The binding site on this outer membrane beta-barrel protein from Alcanivoracaceae poses a mixed chemical problem. Hydrophobic side chains lie among acidic residues and glycine-rich loops, so a binder has to cover nonpolar surface while accommodating charges and exposed backbone. The starting design is a helical minibinder of 67 residues.

Target: MNKKTLISLLALGLTGPAWATEGHSQMGGFFGLKAGQMMVDAVDDGIGMDFDDSTNIGFYTGYVGESGLGFEIEYTQPTSKAGTGVPSVDYELTTIAAYGTFRSDGNVYLKGKAGLLREEVKVSGPGGSFSDRDSGLSVGAGLGFMLGRSRLEVEFTIIESDVNYLSVGFIF

Starting design: MRRRRRRRKFRRRVLLLLLLYFFKQGDLEMFKAVLDMIGKDLEEDDDSDEKYERIYKEALEYLKEIA

Modelled complex:
């Protein structure tokens, strides 16, 4: 994903239908931005493989149907490199996902999502870098709050078995 | 998610990338250190991953050959 694509989607969100709605309805198309922490599970690292959390920012856009069922596409990228626990070698974790979603009714609502995620991890140091890509299932849950025309969503997403993403999203 | 399964797939992928990184750099000391981490990960986790374990064993043989 390049910057031009991200900028285009942000511009679309600023002019999008989310600001055209008259009320508090979740139904319809939306565009949002999110930020949060990717957290690598270090349950049993006995010799110093301590991953730093990665701050990832991104966007998500999609549609919420009449029943609360919908879909969304999400992209996140790191704001900086994060440590692997090995001196001078860092990682960057980038994700793109497509989720089926559910949001309950109300000014405070529950959100659930499940879908397919593709990730790219890049390991880098002074001597170069190597990367690897993988795809798999991802699920998440959260709470949303209606703020007039806007919405705030707090989500916990299982990116993969040992990576979780705790995020705050703002839908315009 | 039902039964907790800590497969550590991200950790293993990063460990393999680190192994490759230090191999290409010619940093034998760090290569050995990463290989030790991989060994401890295999010893601690009873989850069978034949490709991961084979890479570990081949890297050990490589170290024996150049020692």

All structures and outcomes are computed rather than measured, with each effect drawn from a comparison of predicted interfaces. Each mutant is made from, and compared with, the best design so far, called the working design.

## E44N

The E44N mutant is predicted to bind the target about as well as the starting design. In the binder's second helix, E44 has no steady target contact, and N44 only grazes target D45. The replacement is not kept.

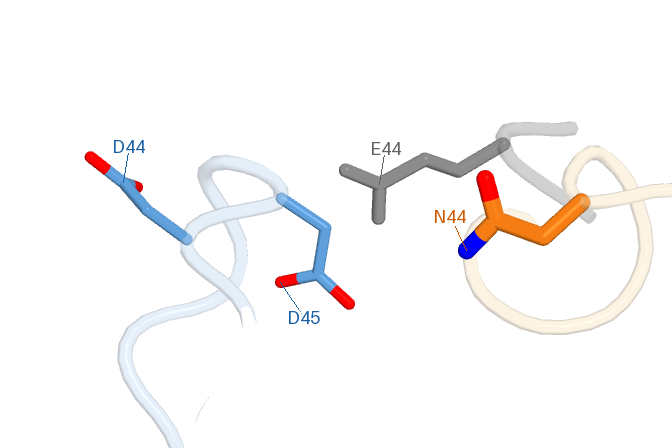
E44N near target D44 and D45, with the old side chain gray, the new one orange and target residues blue. Dashes in these pictures mark polar contacts in a single prediction; the discussion ignores those that don't recur across predictions.

## R6K/R11K/R13Y/L15N

R6K/R11K/R13Y/L15N merits a look because it greatly impairs predicted binding. In the working design, R6 forms a salt bridge with target D41, R11 and L15 rest on target M49, and R13 pairs with target E119, D132 and E160. The mutant cannot be placed reliably on the target and is dropped. Lost charge pairing and nonpolar contact may both contribute.

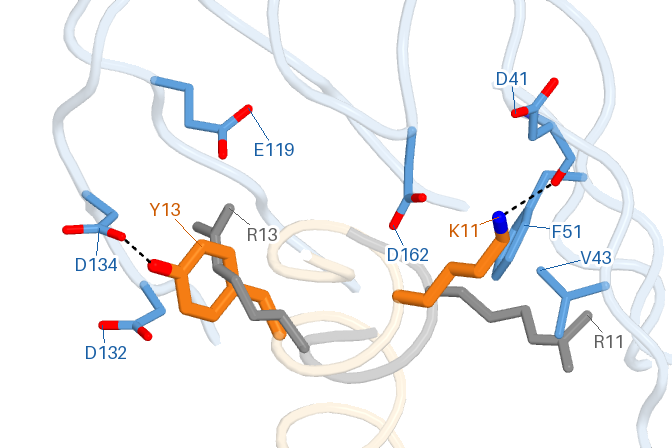
R13Y and R11K with target D41, F51, E119, D132, D134 and D162.

## L18T

In modelled binding, the L18T mutant is improved. In the binder's first helix, L18 lies against target M49, V89 and V123, whereas T18 meets target V86 and V89. Binder V14 gains contact with target T84 and V123, although binder R13 no longer packs against target D134. The smaller threonine may let the neighboring helical turn settle closer. L18T enters the working design.

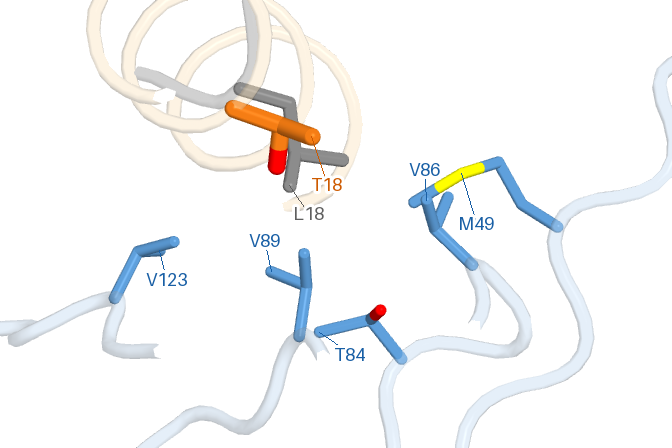
L18T among target M49, T84, V86, V89 and V123.

## V14E

With V14E under evaluation, the result is a far looser predicted binder than the working design. Binder V14 sits against target F51, T84 and V123; glutamate keeps F51 but exchanges the others for V121. Binder R13 also loses its packing with target E119 and its hydrogen bond to the target D132 backbone. Burying a carboxylate among nonpolar groups is the likely cost, and valine stays.

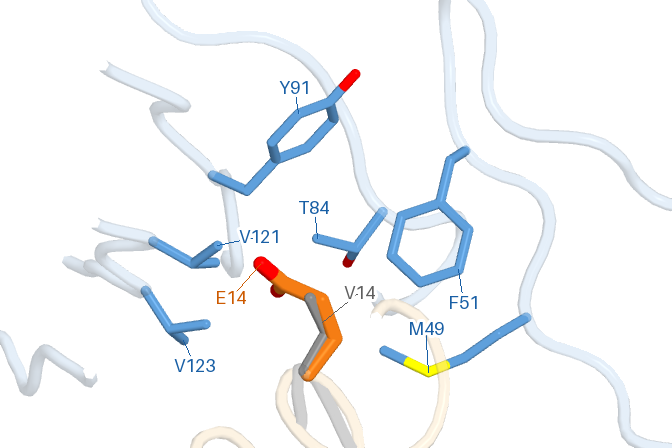
V14E with target M49, F51, T84, Y91, V121 and V123.

## T18D

For binding the target, T18D is expected to make the binder far inferior to the working design. Binder T18 contacts target V86 and V89, while the aspartate mutant has no dependable bound arrangement. Since leucine and threonine both fit here, charge beside the valines is a plausible cause. Threonine is retained.

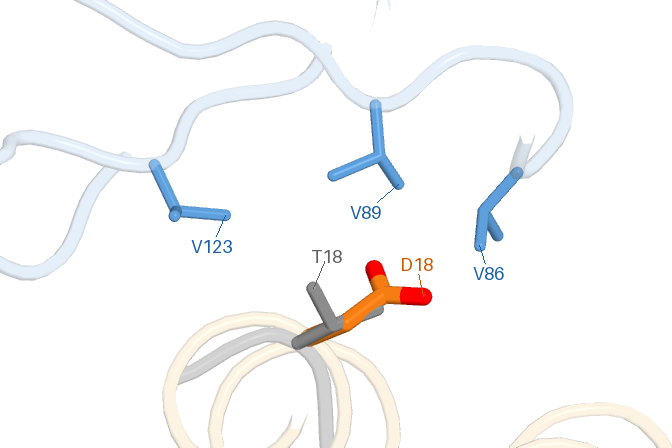
T18D laid onto the earlier design's pose, beside target V86, V89 and V123.

## Y21D

The Y21D mutant is computed to bind about as well as the working design. Late in the first helix, binder Y21 touches target V89, F130 and the glycine-rich turn, hydrogen bonding to the G127 backbone. Aspartate gives up target V89 but bonds to the backbone of G125, G127 and G128, while binder Q25 loses its bond to that turn. Gains and losses may cancel, and tyrosine stays.

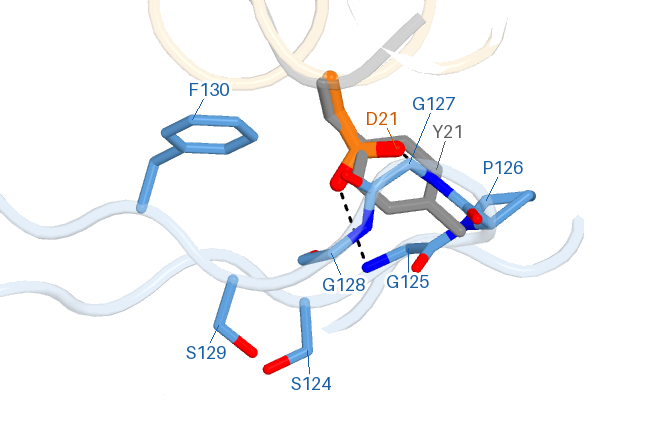
Y21D beside target G125, P126, G127, G128 and F130.

## Y21S

Y21S is of interest because it leaves predicted binding essentially where it was. Serine also loses the tyrosine's contact with target V89, but keeps F130 and hydrogen bonds to the G127 and G128 backbone. Binder F22 and Q25 gain contact with target P126. The ring appears dispensable when a small polar residue engages the turn. The working design is unchanged.

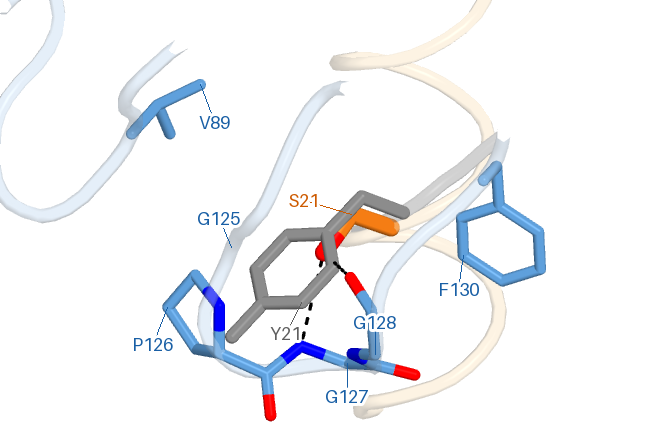
Y21S with target V89, P126, G127, G128 and F130.

## L20K

As for computed binding, the L20K mutant is improved. Both leucine and lysine lean on target F130 from the binder's first helix, so the contacts do not explain the gain. Lysine may preserve packing through its methylene groups while offering a charge better suited to solvent and an acidic target. L20K is carried forward.

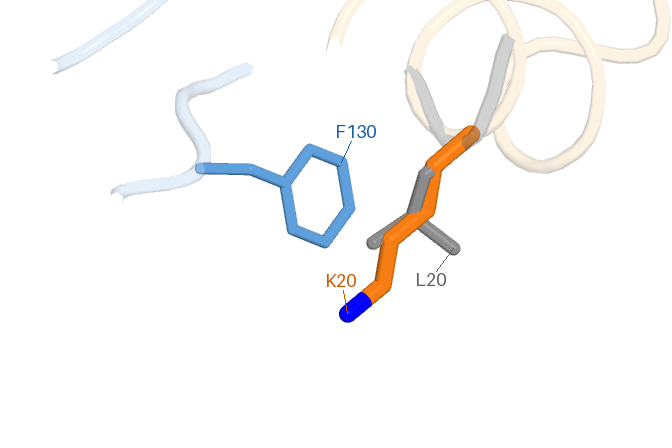
L20K next to target F130.

## R8Y

The replacement under test is R8Y, and the mutant is predicted to bind about as tightly as the working design. In the binder's N-terminal loop, a salt bridge to target D45 gives way to packing against target V43. The exchange appears even and is not adopted here.

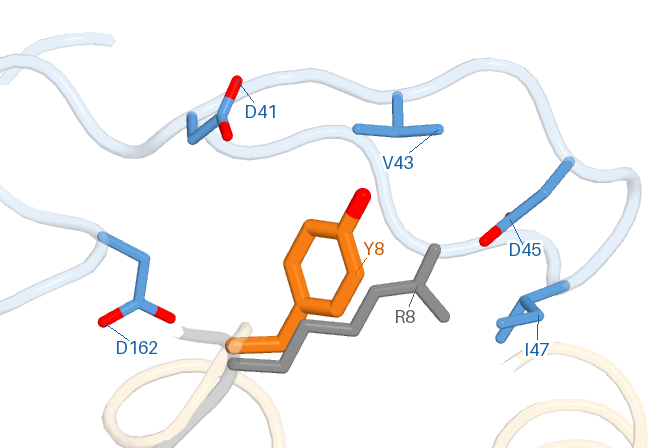
R8Y near target D41, V43, D45, I47 and D162.

## R7N

In terms of predicted binding, R7N puts the binder on par with the working design. Binder loop residue R7 hydrogen bonds to the backbone of target S161, and asparagine also bonds to and touches that serine. Target I47 gains binder R11 as a neighbor and loses binder M37. The charge at position 7 seems unnecessary, but the replacement is not kept.

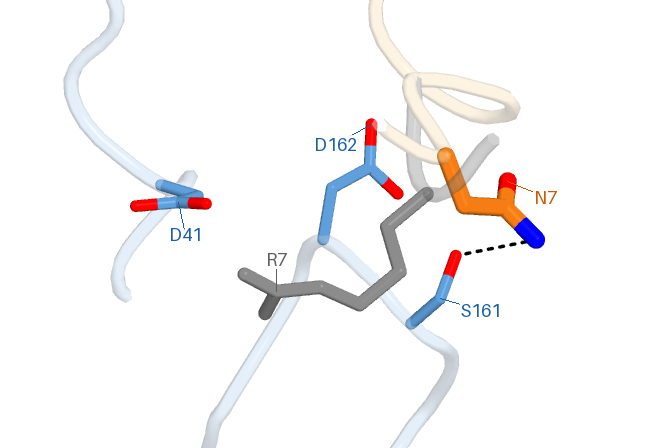
R7N with target D41, S161 and D162.

## E44Q

The E44Q mutant is modelled as binding about as well as the working design. Binder E44 only brushes target D45 and I47, whereas glutamine contacts both and hydrogen bonds to that aspartate's backbone. The added contacts bring no evident benefit alone, and the working design stands.

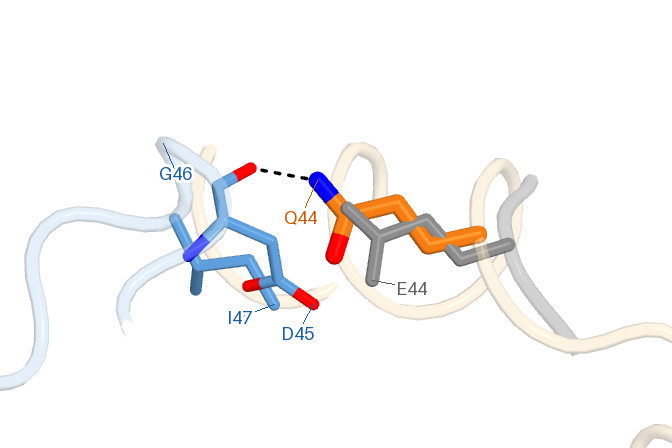
E44Q beside target D45, G46 and I47.

## R8Y/R13K/E44Q/D45S

R8Y/R13K/E44Q/D45S deserves attention because it improves predicted binding. In the first helix, binder K13 keeps the arginine's salt bridges to target E119 and E160 and pairs with D134 in place of D132. Binder Q44 bonds to the backbone of target D45, while binder Y8 gives up the salt bridge to that residue and only skims the target. Binder loop position 45 has no steady contact before or after.

R8Y and E44Q are each neutral alone, which makes R13K a candidate for the gain, but D45S or a joint effect cannot be excluded. All four are carried forward.

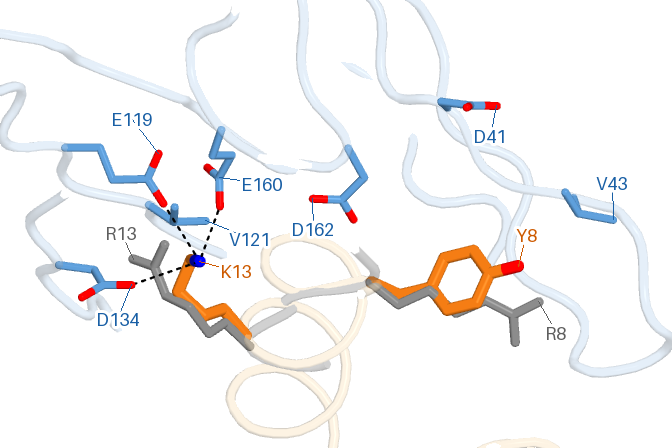
R13K and R8Y with target D41, V43, E119, D134, E160 and D162.

## K9R/R11N/K20N/K40M

In predicted binding, the K9R/R11N/K20N/K40M mutant is severely impaired. Binder R11 pairs with target D45, covers M49 and F51, and makes a backbone hydrogen bond to D162; asparagine retains only F51. Binder R9 gains a salt bridge to target D162, binder N20 still meets target F130, and binder M40 settles against target I47. The losses at position 11 are a plausible cause, though not isolated. The set is discarded.

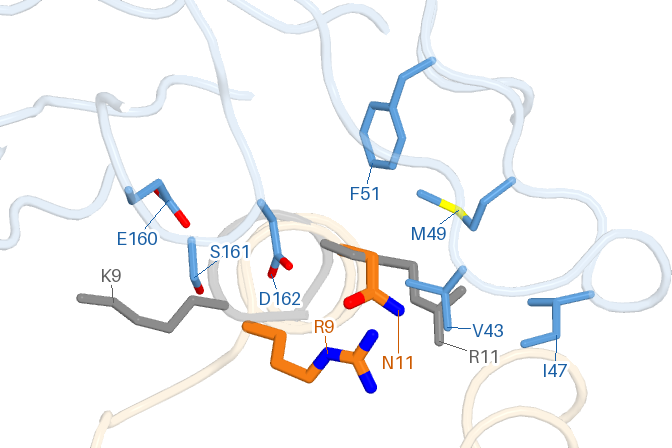
R11N and K9R with target M49, F51, E160, S161 and D162.

## R6Q/K9S/V14A/K20V

Evaluating R6Q/K9S/V14A/K20V gives a looser predicted binder than the working design. Binder Q6 loses the salt bridge to target D41, and binder S9 the backbone hydrogen bond to target D162. Binder A14 keeps target M49 and F51 but no longer reaches T84 or V123, while binder V20 remains on target F130. Several losses may add up, and none of the replacements is kept.

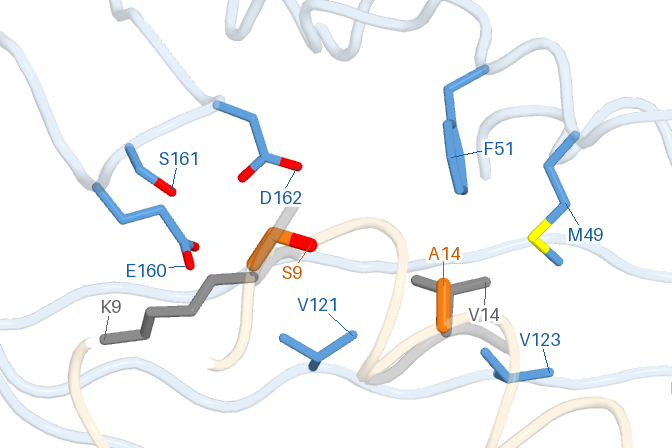
V14A and K9S with target M49, F51, V123, E160 and D162.

## K24E

For binding the target, K24E is expected to leave the binder level with the working design. Near the end of the first helix, either side chain rests against target F130, suggesting that this contact depends little on charge. Lysine stays.

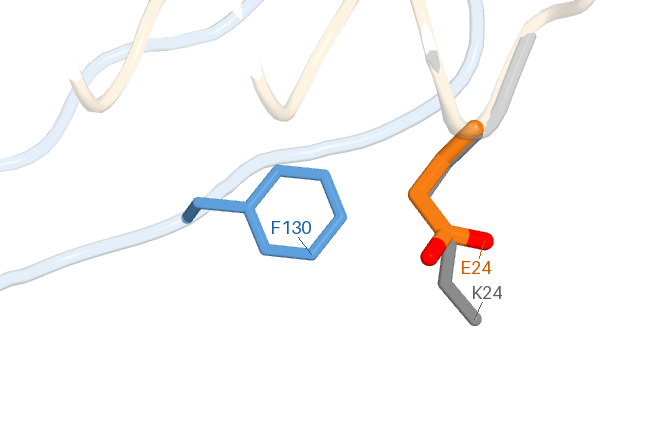
K24E next to target F130.

## K9E/L17V/K24Q/M30R

The K9E/L17V/K24Q/M30R mutant is predicted to bind worse than the working design. Binder E9 keeps its backbone bond to target D162 but brings a like charge near target E160. Binder L17 spans target V121, V123, F130, S131 and D132, whereas valine reaches only V123 and F130. Binder Q24 stays on target F130, and R30, in the binder's second helix, gains a bond to the target P87 backbone. Repulsion and reduced packing may outweigh that gain, and the set is dropped.

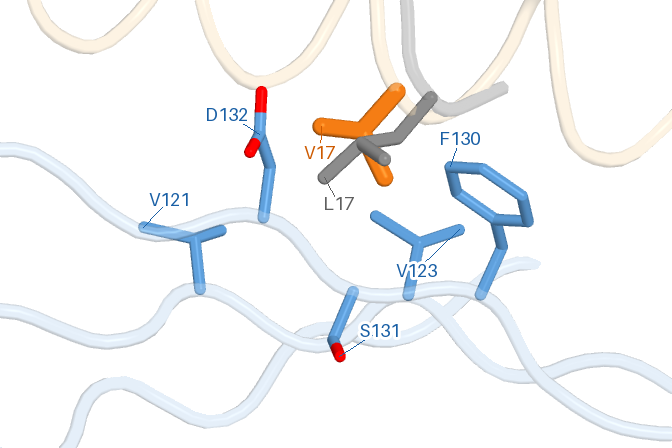
L17V among target V121, V123, F130, S131 and D132.

## Final design and target preferences

The best design carries R8Y/R13K/L18T/L20K/E44Q/D45S. It is predicted to bind far better than the starting design, with a confidently modelled interface.

Final design: MRRRRRRYKFRRKVLLLTLKYFFKQGDLEMFKAVLDMIGKDLEQSDDSDEKYERIYKEALEYLKEIA

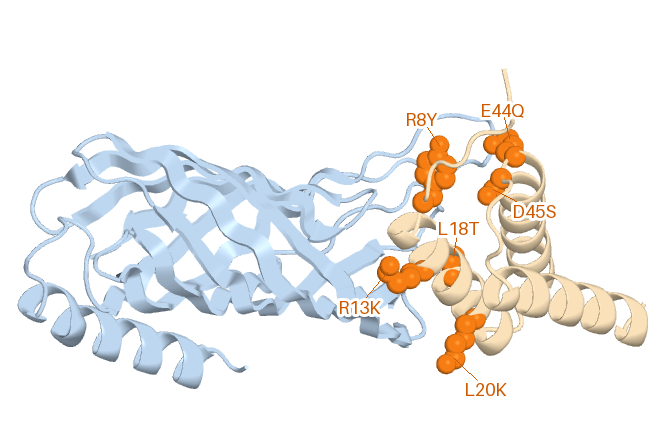
The final complex, with the target pale blue, the binder pale orange and side chains that differ from the start as orange spheres.

The predictions favor an interface carried by the binder's first helix, with an uncharged center. Binder F10, never varied here, sits among target V40, F51, Y91, L93 and V121, and binder V14 and L17 extend the hydrophobic contact toward target V123 and F130. At binder position 18, threonine is preferred to leucine.

Around this center, the predictions favor basic side chains facing acids: binder R6, R11 and K13 meet target D41, D45 and the cluster of E119, D134 and E160, respectively. Lysine is preferred to leucine at binder position 20, while positions 7, 8, 21, 24 and 44 tolerate the single replacements tried. The clearest thing to avoid is an acidic residue at binder position 14 or 18. The combined mutants also caution, less conclusively, against shortening binder V14 or L17, removing the positive charge at position 6, 11 or 13, or placing an acid at position 9.